A binder for this site on a UPF0033 domain-containing protein faces mixed chemistry. Leucine, valine and proline sit among amides and charges of both signs, spread over helix, strand and loop. Covering the greasy groups also takes water away from their polar neighbours.

The target sequence is: MVDSSSPLNGVRGKAEQAHRIVDCIGLYCPVPVLNTRQEMDKLAVGEILEVLADDPAAEEDLKAWAKRSGQRILETETTGEGMRFLIKKQK

The starting binder, a nanobody (VHH), is: EVQLVESGGRLVRTGGSLRLSCAASGRSISDFIMGWFRQAPGKEREVVAAITGDGGFTWHADFVKGRFTISRDNAKNTVYLQMNSLKPEDTAVYYCAAMLQTSTGKVKHYWGQGTQVTVSS

The two are predicted to dock like this:
Amino acid sequence: MVDSSSPLNGVRGKAEQAHRIVDCIGLYCPVPVLNTRQEMDKLAVGEILEVLADDPAAEEDLKAWAKRSGQRILETETTGEGMRFLIKKQK
Amino acid sequence: EVQLVESGGRLVRTGGSLRLSCAASGRSISDFIMGWFRQAPGKEREVVAAITGDGGFTWHADFVKGRFTISRDNAKNTVYLQMNSLKPEDTAVYYCAAMLQTSTGKVKHYWGQGTQVTVSS
């Protein structure tokens, strides 16, 4: 029997699940922020974009872009390949 | 696939202007982030400018701000680099690049073969 209520990492809900992913591992400034901007435009308000990047500049670029555009970064994680961002489309 | 062919590179004097073109074929580039890169002798390839698919956002490296402008004409499937106030330091092979997000989320790159720009004093 499948338990649809089981959380994977202690936080439940659809806010943690990405509706779209941008994989920029191996890519440098400005590519991660440009791809993030372009793919966010394809999302509806409330939907979540996952961004993967290993350029050290990407975190700063994405934070600045999110603040200026009014989008919300829900998570920033260090991963084995680099960093992972979850960004919610606010408007 | 997409093929990119740069043109317009030539010898110009310091202070001169030049417009590079990148003609794409094989598919429409309207969904691609497009960029110009350059590589001077003895240096690594570096990004010069980039533009989103709809043209709504452009990015220019600090070393070319105020002098170079990227633009695109999606109806002609072409990207441009207007270069003004050229300096000897701008001497390089200029490459057009196309970047497309695949269905897996990976960003795929396509490169042209380059066009030589030489700026003389």
């Amino acid at each position: 029997m499948v338990d649809s209520s089981s959380p994977l990492n202690g936080v439940r809900g659809k806010a943690e699940q990405a509706h779209r992913i941008v994989d920029c591992i191996g890519l440098y400034c400005p590519v991660p922020v440009l791809n993030t901007r372009q793919e966010m435009d394809k999302l509806a308000v409330g939907e979540i974009l996952e961004v993967l990047a290993d350029d050290p500049a990407a975190e700063e670029d994405l934070k600045a872009w999110a603040k200026r555009s009014g989008q919300r970064i829900l998570e920033t994680e260090t991963t084995g390949e680099g960093m992972r961002f979850l960004i919610k489309k606010q408007k | 696939e997409v093929q990119l062919v740069e043109s317009g590179g030539r010898l110009v004097r310091t202070g001169g202007s030049l417009r590079l073109s990148c003609a794409a074929s094989g598919r429409s580039i309207s969904d691609f982030i497009m960029g110009w890169f350059r590589q001077a002798p003895g240096k690594e390839r570096e990004v010069v400018a980039a533009i989103t698919g709809d043209g709504g956002f452009t990015w220019h490296a600090d070393f070319v701000k105020g002098r170079f402008t990227i633009s695109r004409d999606n109806a002609k499937n072409t990207v441009y680099l207007q270069m003004n106030s050229l300096k000897p330091e701008d001497t390089a092979v200029y490459y057009c690049a196309a970047m497309l997000q695949t269905s897996t989320g990976k960003v795929k790159h396509y490169w042209g073969q380059g066009t030589q720009v030489t700026v003389s004093s």

Every verdict on binding here comes from a prediction, and the structures too are computed rather than measured. Residues are numbered sequentially along each chain, not by an antibody scheme. Each design is made from, and compared with, the best design so far.

What does F57R do in the binder's CDR2? It is predicted to impair binding severely. F57 lies against the target's L34 and R37, while the arginine design cannot be placed reliably. A positive charge facing R37 is a plausible cause.

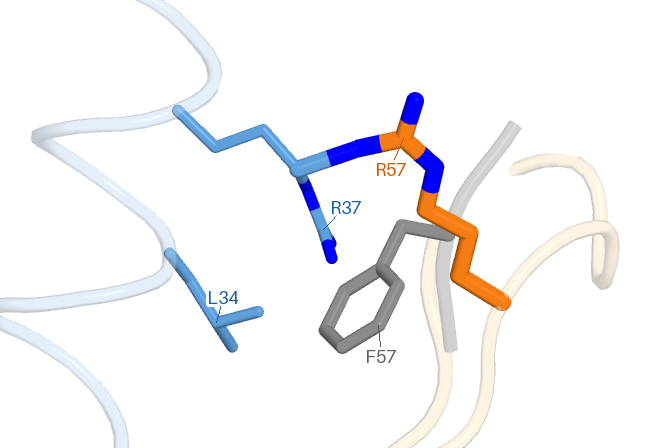
F57R, with the old side chain in gray, the new one in orange, and target L34 and R37 in blue. Only one of the repeated predictions is pictured each time, with dashes for its possible hydrogen bonds; the text goes by what most predictions agree on, which may be fewer bonds.

How does G105Y fare in CDR3? This swap is expected to hurt. G105 makes a backbone-to-backbone hydrogen bond with the target's D23, an approach that may leave little room for a ring. The tyrosine design gives no trustworthy structure to check.

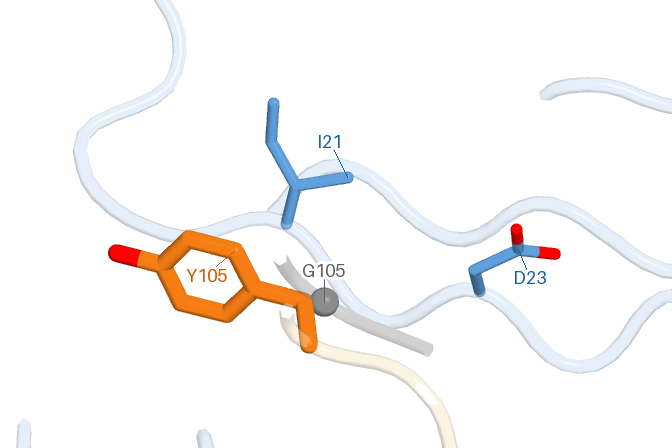
G105Y beside target I21 and D23.

What follows from reversing a CDR3 charge with K106D? Predicted binding is greatly impaired. K106 rests against the target's D23 and forms a salt bridge with it. Aspartate would presumably turn that attraction into repulsion, though its position is uncertain.

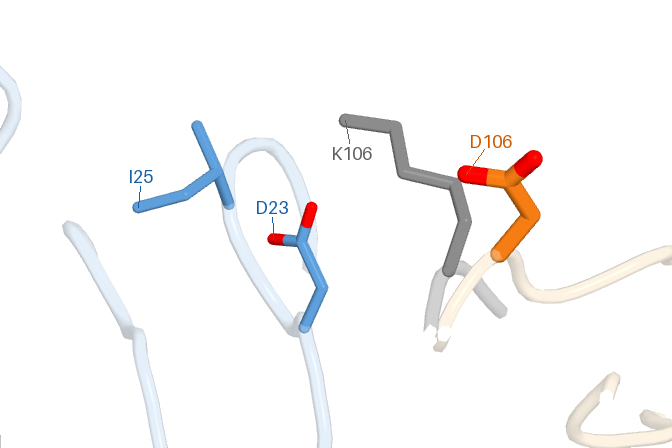
K106D with target D23 and I25.

What is the effect of W59S in CDR2? It is expected to hurt badly. The tryptophan covers P30 in a target loop, and with serine no dependable complex emerges. A small polar side chain probably leaves the proline's nonpolar ring exposed.

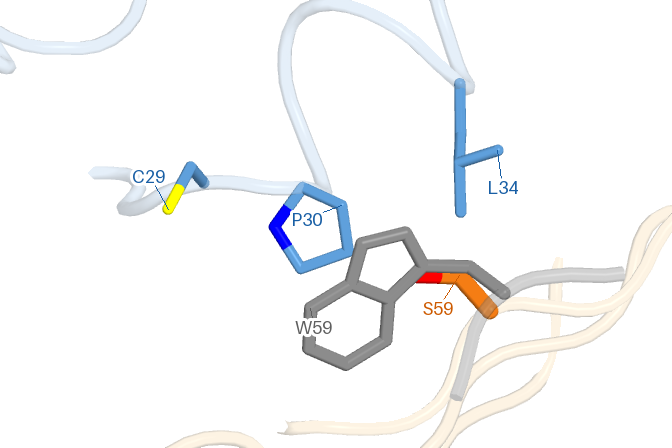
W59S near target C29, P30 and L34.

How do G53F and F57M act together in CDR2? The pair is predicted to impair binding sharply. Beforehand, the G53 backbone hydrogen-bonds to the target's Q38, and F57 meets its L34 and R37. Afterwards the arrangement is unclear, and neither swap can be blamed alone.

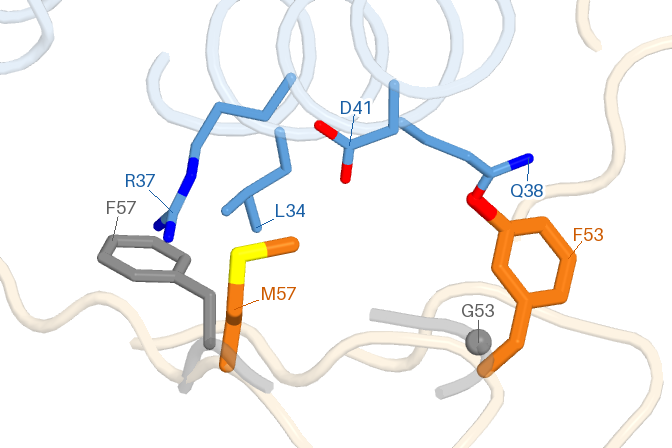
G53F and F57M with target L34, R37, Q38 and D41.

What happens with Q101T in CDR3? It is predicted to improve binding and is carried forward. Both side chains touch the target's V22 and E39, but threonine trades a hydrogen bond to the backbone of target I21 for one to N35 on the helix. The shorter, branched residue may fit this space better, even though the binder's V107 loses its backbone bond with target D23.

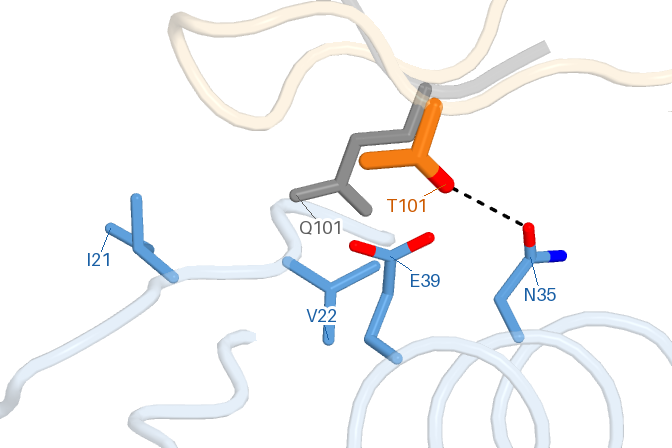
Q101T among target I21, V22, N35 and E39.

What comes of pairing I33K in CDR1 with W59M in CDR2? This design is expected to hurt binding greatly, and it has no reliable placement. I33 sits against the target's L34, N35 and Q38, and W59 against its P30. Burying a charge, removing a ring, or both could be responsible.

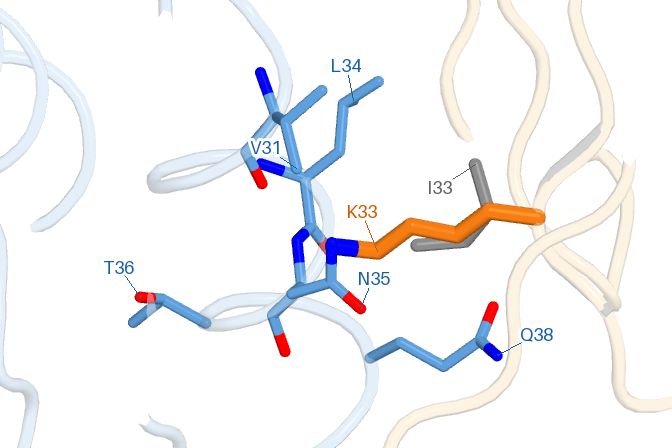
I33K laid onto the earlier design's pose, with target V31, L34, N35 and Q38.

Where does F57E leave the binder? Predicted binding is about unchanged, so phenylalanine stays. Glutamate keeps the contact with the target's L34 and forms a salt bridge with its R37. That attraction may make up for the missing ring.

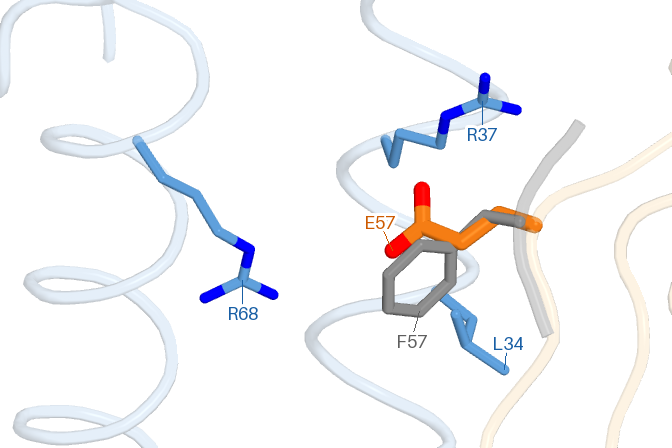
F57E with target L34, R37 and R68.

How does T101N compare with the best design so far? It is expected to hurt. Asparagine still touches the target's V22 and E39, and it hydrogen-bonds to E39 and the I21 backbone instead of N35. These new bonds apparently do not replace what threonine offers in shape or choice of partner.

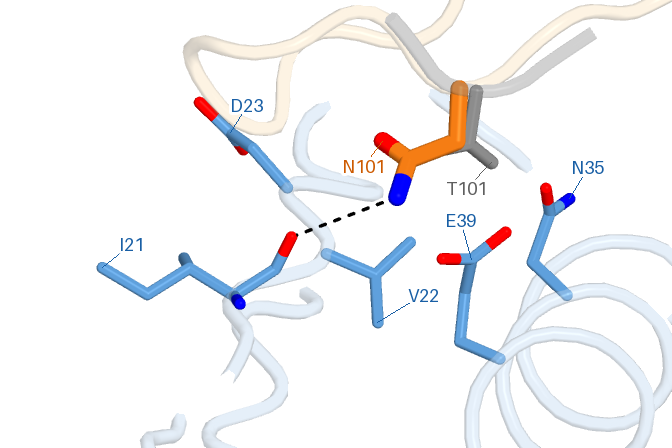
T101N among target I21, V22, N35 and E39.

What does V107T change in CDR3? The swap is predicted to impair binding. Valine leans on the target's L27 and N35, while the similarly shaped threonine keeps L27 and hydrogen-bonds to N35. Meanwhile the binder's T101 loses its own bond to N35 and its contact with target V22, suggesting that the two hydroxyls compete for one partner.

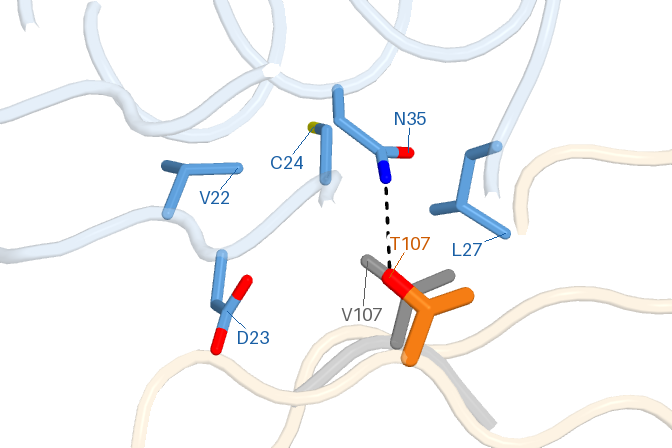
V107T with target V22, L27 and N35.

What is the result of W59V? It is expected to hurt. Valine retains the contact with the target's P30 and adds one with L34, so the contacts alone do not explain the decline. Tryptophan's broad face may simply cover the proline more fully.

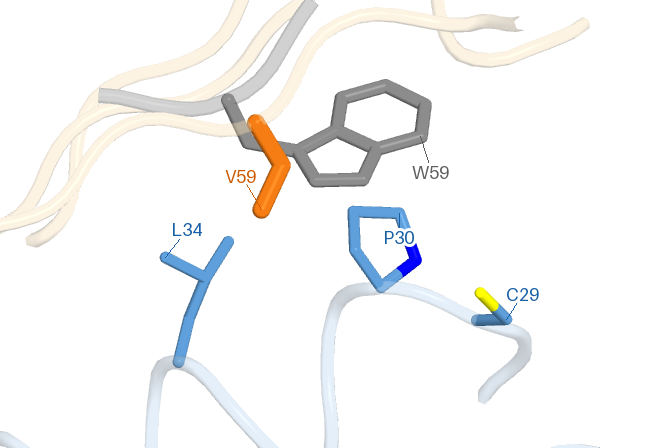
W59V near target C29, P30 and L34.

How does the binder respond to G105V? Binding is predicted to be heavily impaired, and the complex cannot be modelled with confidence. Valine branches right beside the main chain, which could disrupt the backbone pairing that glycine makes with the target's D23.

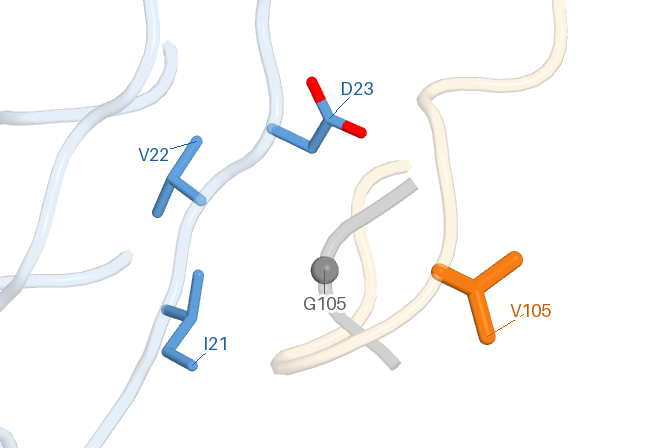
G105V beside target I21, V22 and D23.

What about G53D in CDR2? This swap is expected to hurt. The backbone hydrogen bond to the target's Q38 survives, aspartate adds contact with Q38, and the binder's D54 is no longer near the like charge of target D41. None of that accounts for the result, though the loop may depend on glycine's flexibility.

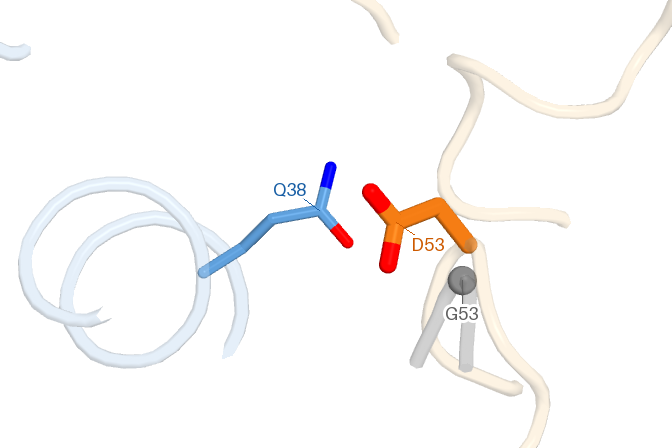
G53D next to target Q38.

What if F57R comes with the CDR3 swap T104E? Together they are predicted to impair binding. Arginine gives up phenylalanine's contact with the target's L34 and lies against the like-charged R37, while binder position 104 only grazes target I21 with either side chain. Repulsion at 57 fits the result for F57R alone, but the share of T104E is unknown.

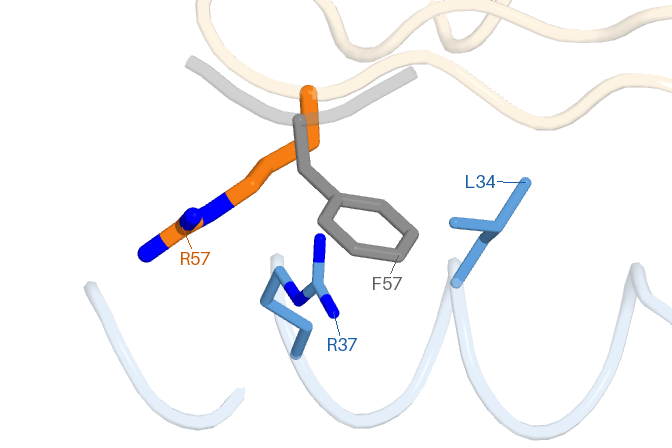
F57R with target L34 and R37.

How do I33V in CDR1 and T52V in CDR2 fare as a pair? They are predicted to improve binding greatly, and both join T101 in the best design so far. V33 keeps isoleucine's contacts with the target's L34, N35 and Q38. Where T52 only skims the helix, V52 settles against target R37. The binder's F57 also reaches target W65 and its W59 reaches L34, although T101 loses its bond to N35. A snugger nonpolar fit is a reasonable inference, but neither swap can take the credit alone.

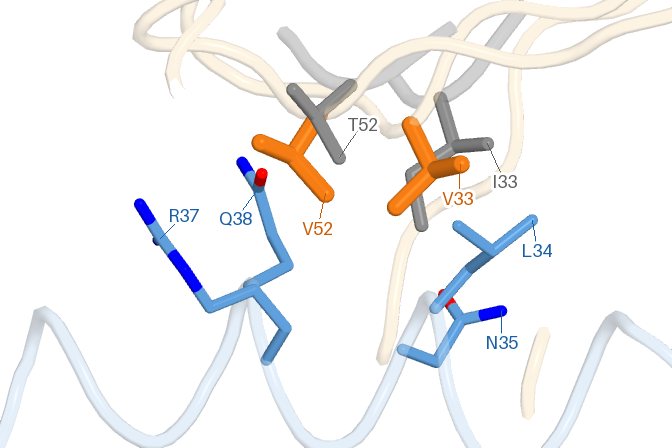
I33V and T52V with target L34, N35, R37 and Q38.

What does G105S do? It is expected to hurt severely. Serine preserves the backbone bond with the target's D23, and it both touches I21 and hydrogen-bonds to that residue's backbone. The contacts offer no explanation, but with tyrosine and valine also faring poorly, the loop may need a conformation that only glycine adopts easily.

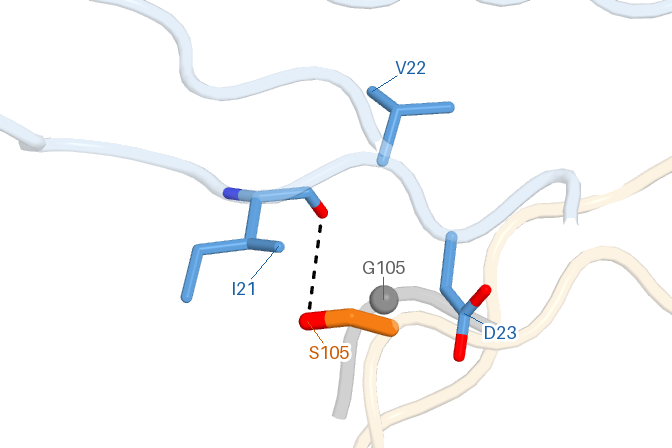
G105S beside target I21, V22 and D23.

How does A50K play out in CDR2? The prediction is a large impairment of binding. Alanine just brushes the target's L34, and the lysine design finds no convincing position. A long, charged side chain probably suits neither the space nor the nonpolar surroundings.

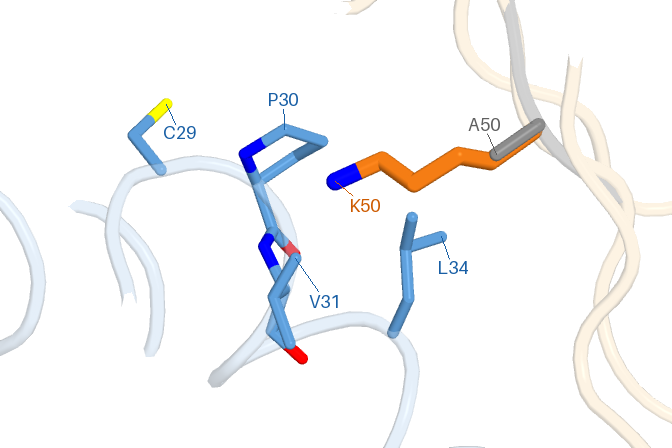
A50K laid onto the earlier design's pose, with target C29, P30, V31 and L34.

What is the effect of F32L in CDR1? It is expected to make little difference, and F32 is retained. Either residue makes only glancing contact with the target's Q38, so the position seems peripheral to the interface.

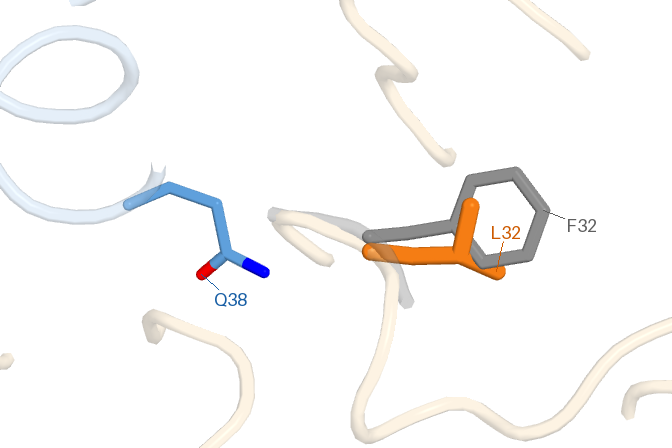
F32L near target Q38.

What happens with M99F in CDR3? It is expected to help, and the swap is kept. Methionine touches the target's V31, whereas phenylalanine spans both V31 and L27, probably covering this nonpolar patch more fully. Elsewhere, the binder's T101 regains its hydrogen bond to target N35, V107 regains its backbone bond with target D23, and V52 shifts from target R37 to L34. In exchange, the binder's V33 leaves target Q38, and its D54 loses a salt bridge with R37.

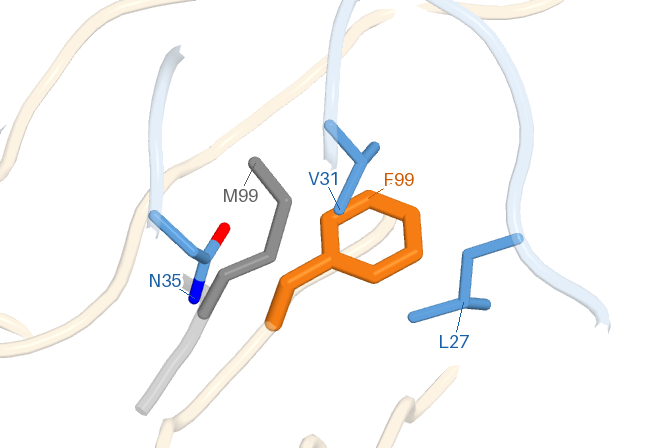
M99F with target L27, V31 and N35.

The best design overall carries I33V, T52V, M99F and Q101T, and is predicted to bind far better than the start, with a confidently modelled interface.

Its sequence is: EVQLVESGGRLVRTGGSLRLSCAASGRSISDFVMGWFRQAPGKEREVVAAIVGDGGFTWHADFVKGRFTISRDNAKNTVYLQMNSLKPEDTAVYYCAAFLTTSTGKVKHYWGQGTQVTVSS

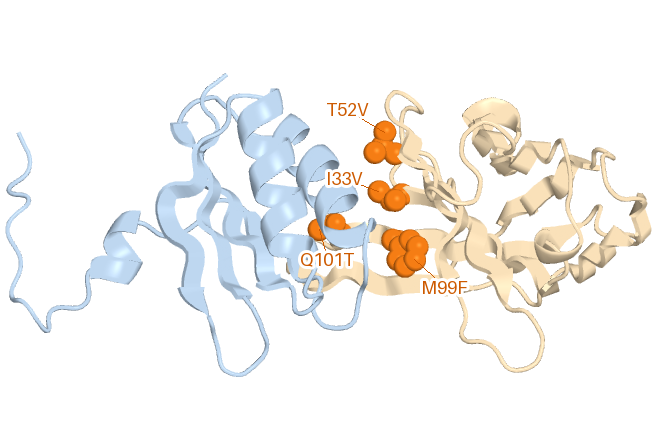
The whole final complex, with the target in pale blue, the binder in pale orange, and side chains that differ from the start as orange spheres.

For this target, the predictions favor nonpolar cover over its L27, P30, V31 and L34. The binder supplies broad rings at 59 and 99 and compact valines at 33 and 52 (tested only together), supported by V47, V107 and H109. Binder position 57 faces the target's L34 and R37, where phenylalanine and glutamate serve about equally well.

Around that patch, the predictions favor threonine at binder position 101, within reach of target N35, and backbone hydrogen bonds from the binder's D31 and G53 to target Q38 and from its G105 and V107 to target D23. Glycine is preferred at both 53 and 105 over every replacement tried.

The binder changes they disfavor are a positive charge at 50 or 57, a negative one at 106, a small residue at 59, a hydroxyl at 107 and even a small side chain at 105. An added hydrogen bond or contact does not by itself mean better predicted binding.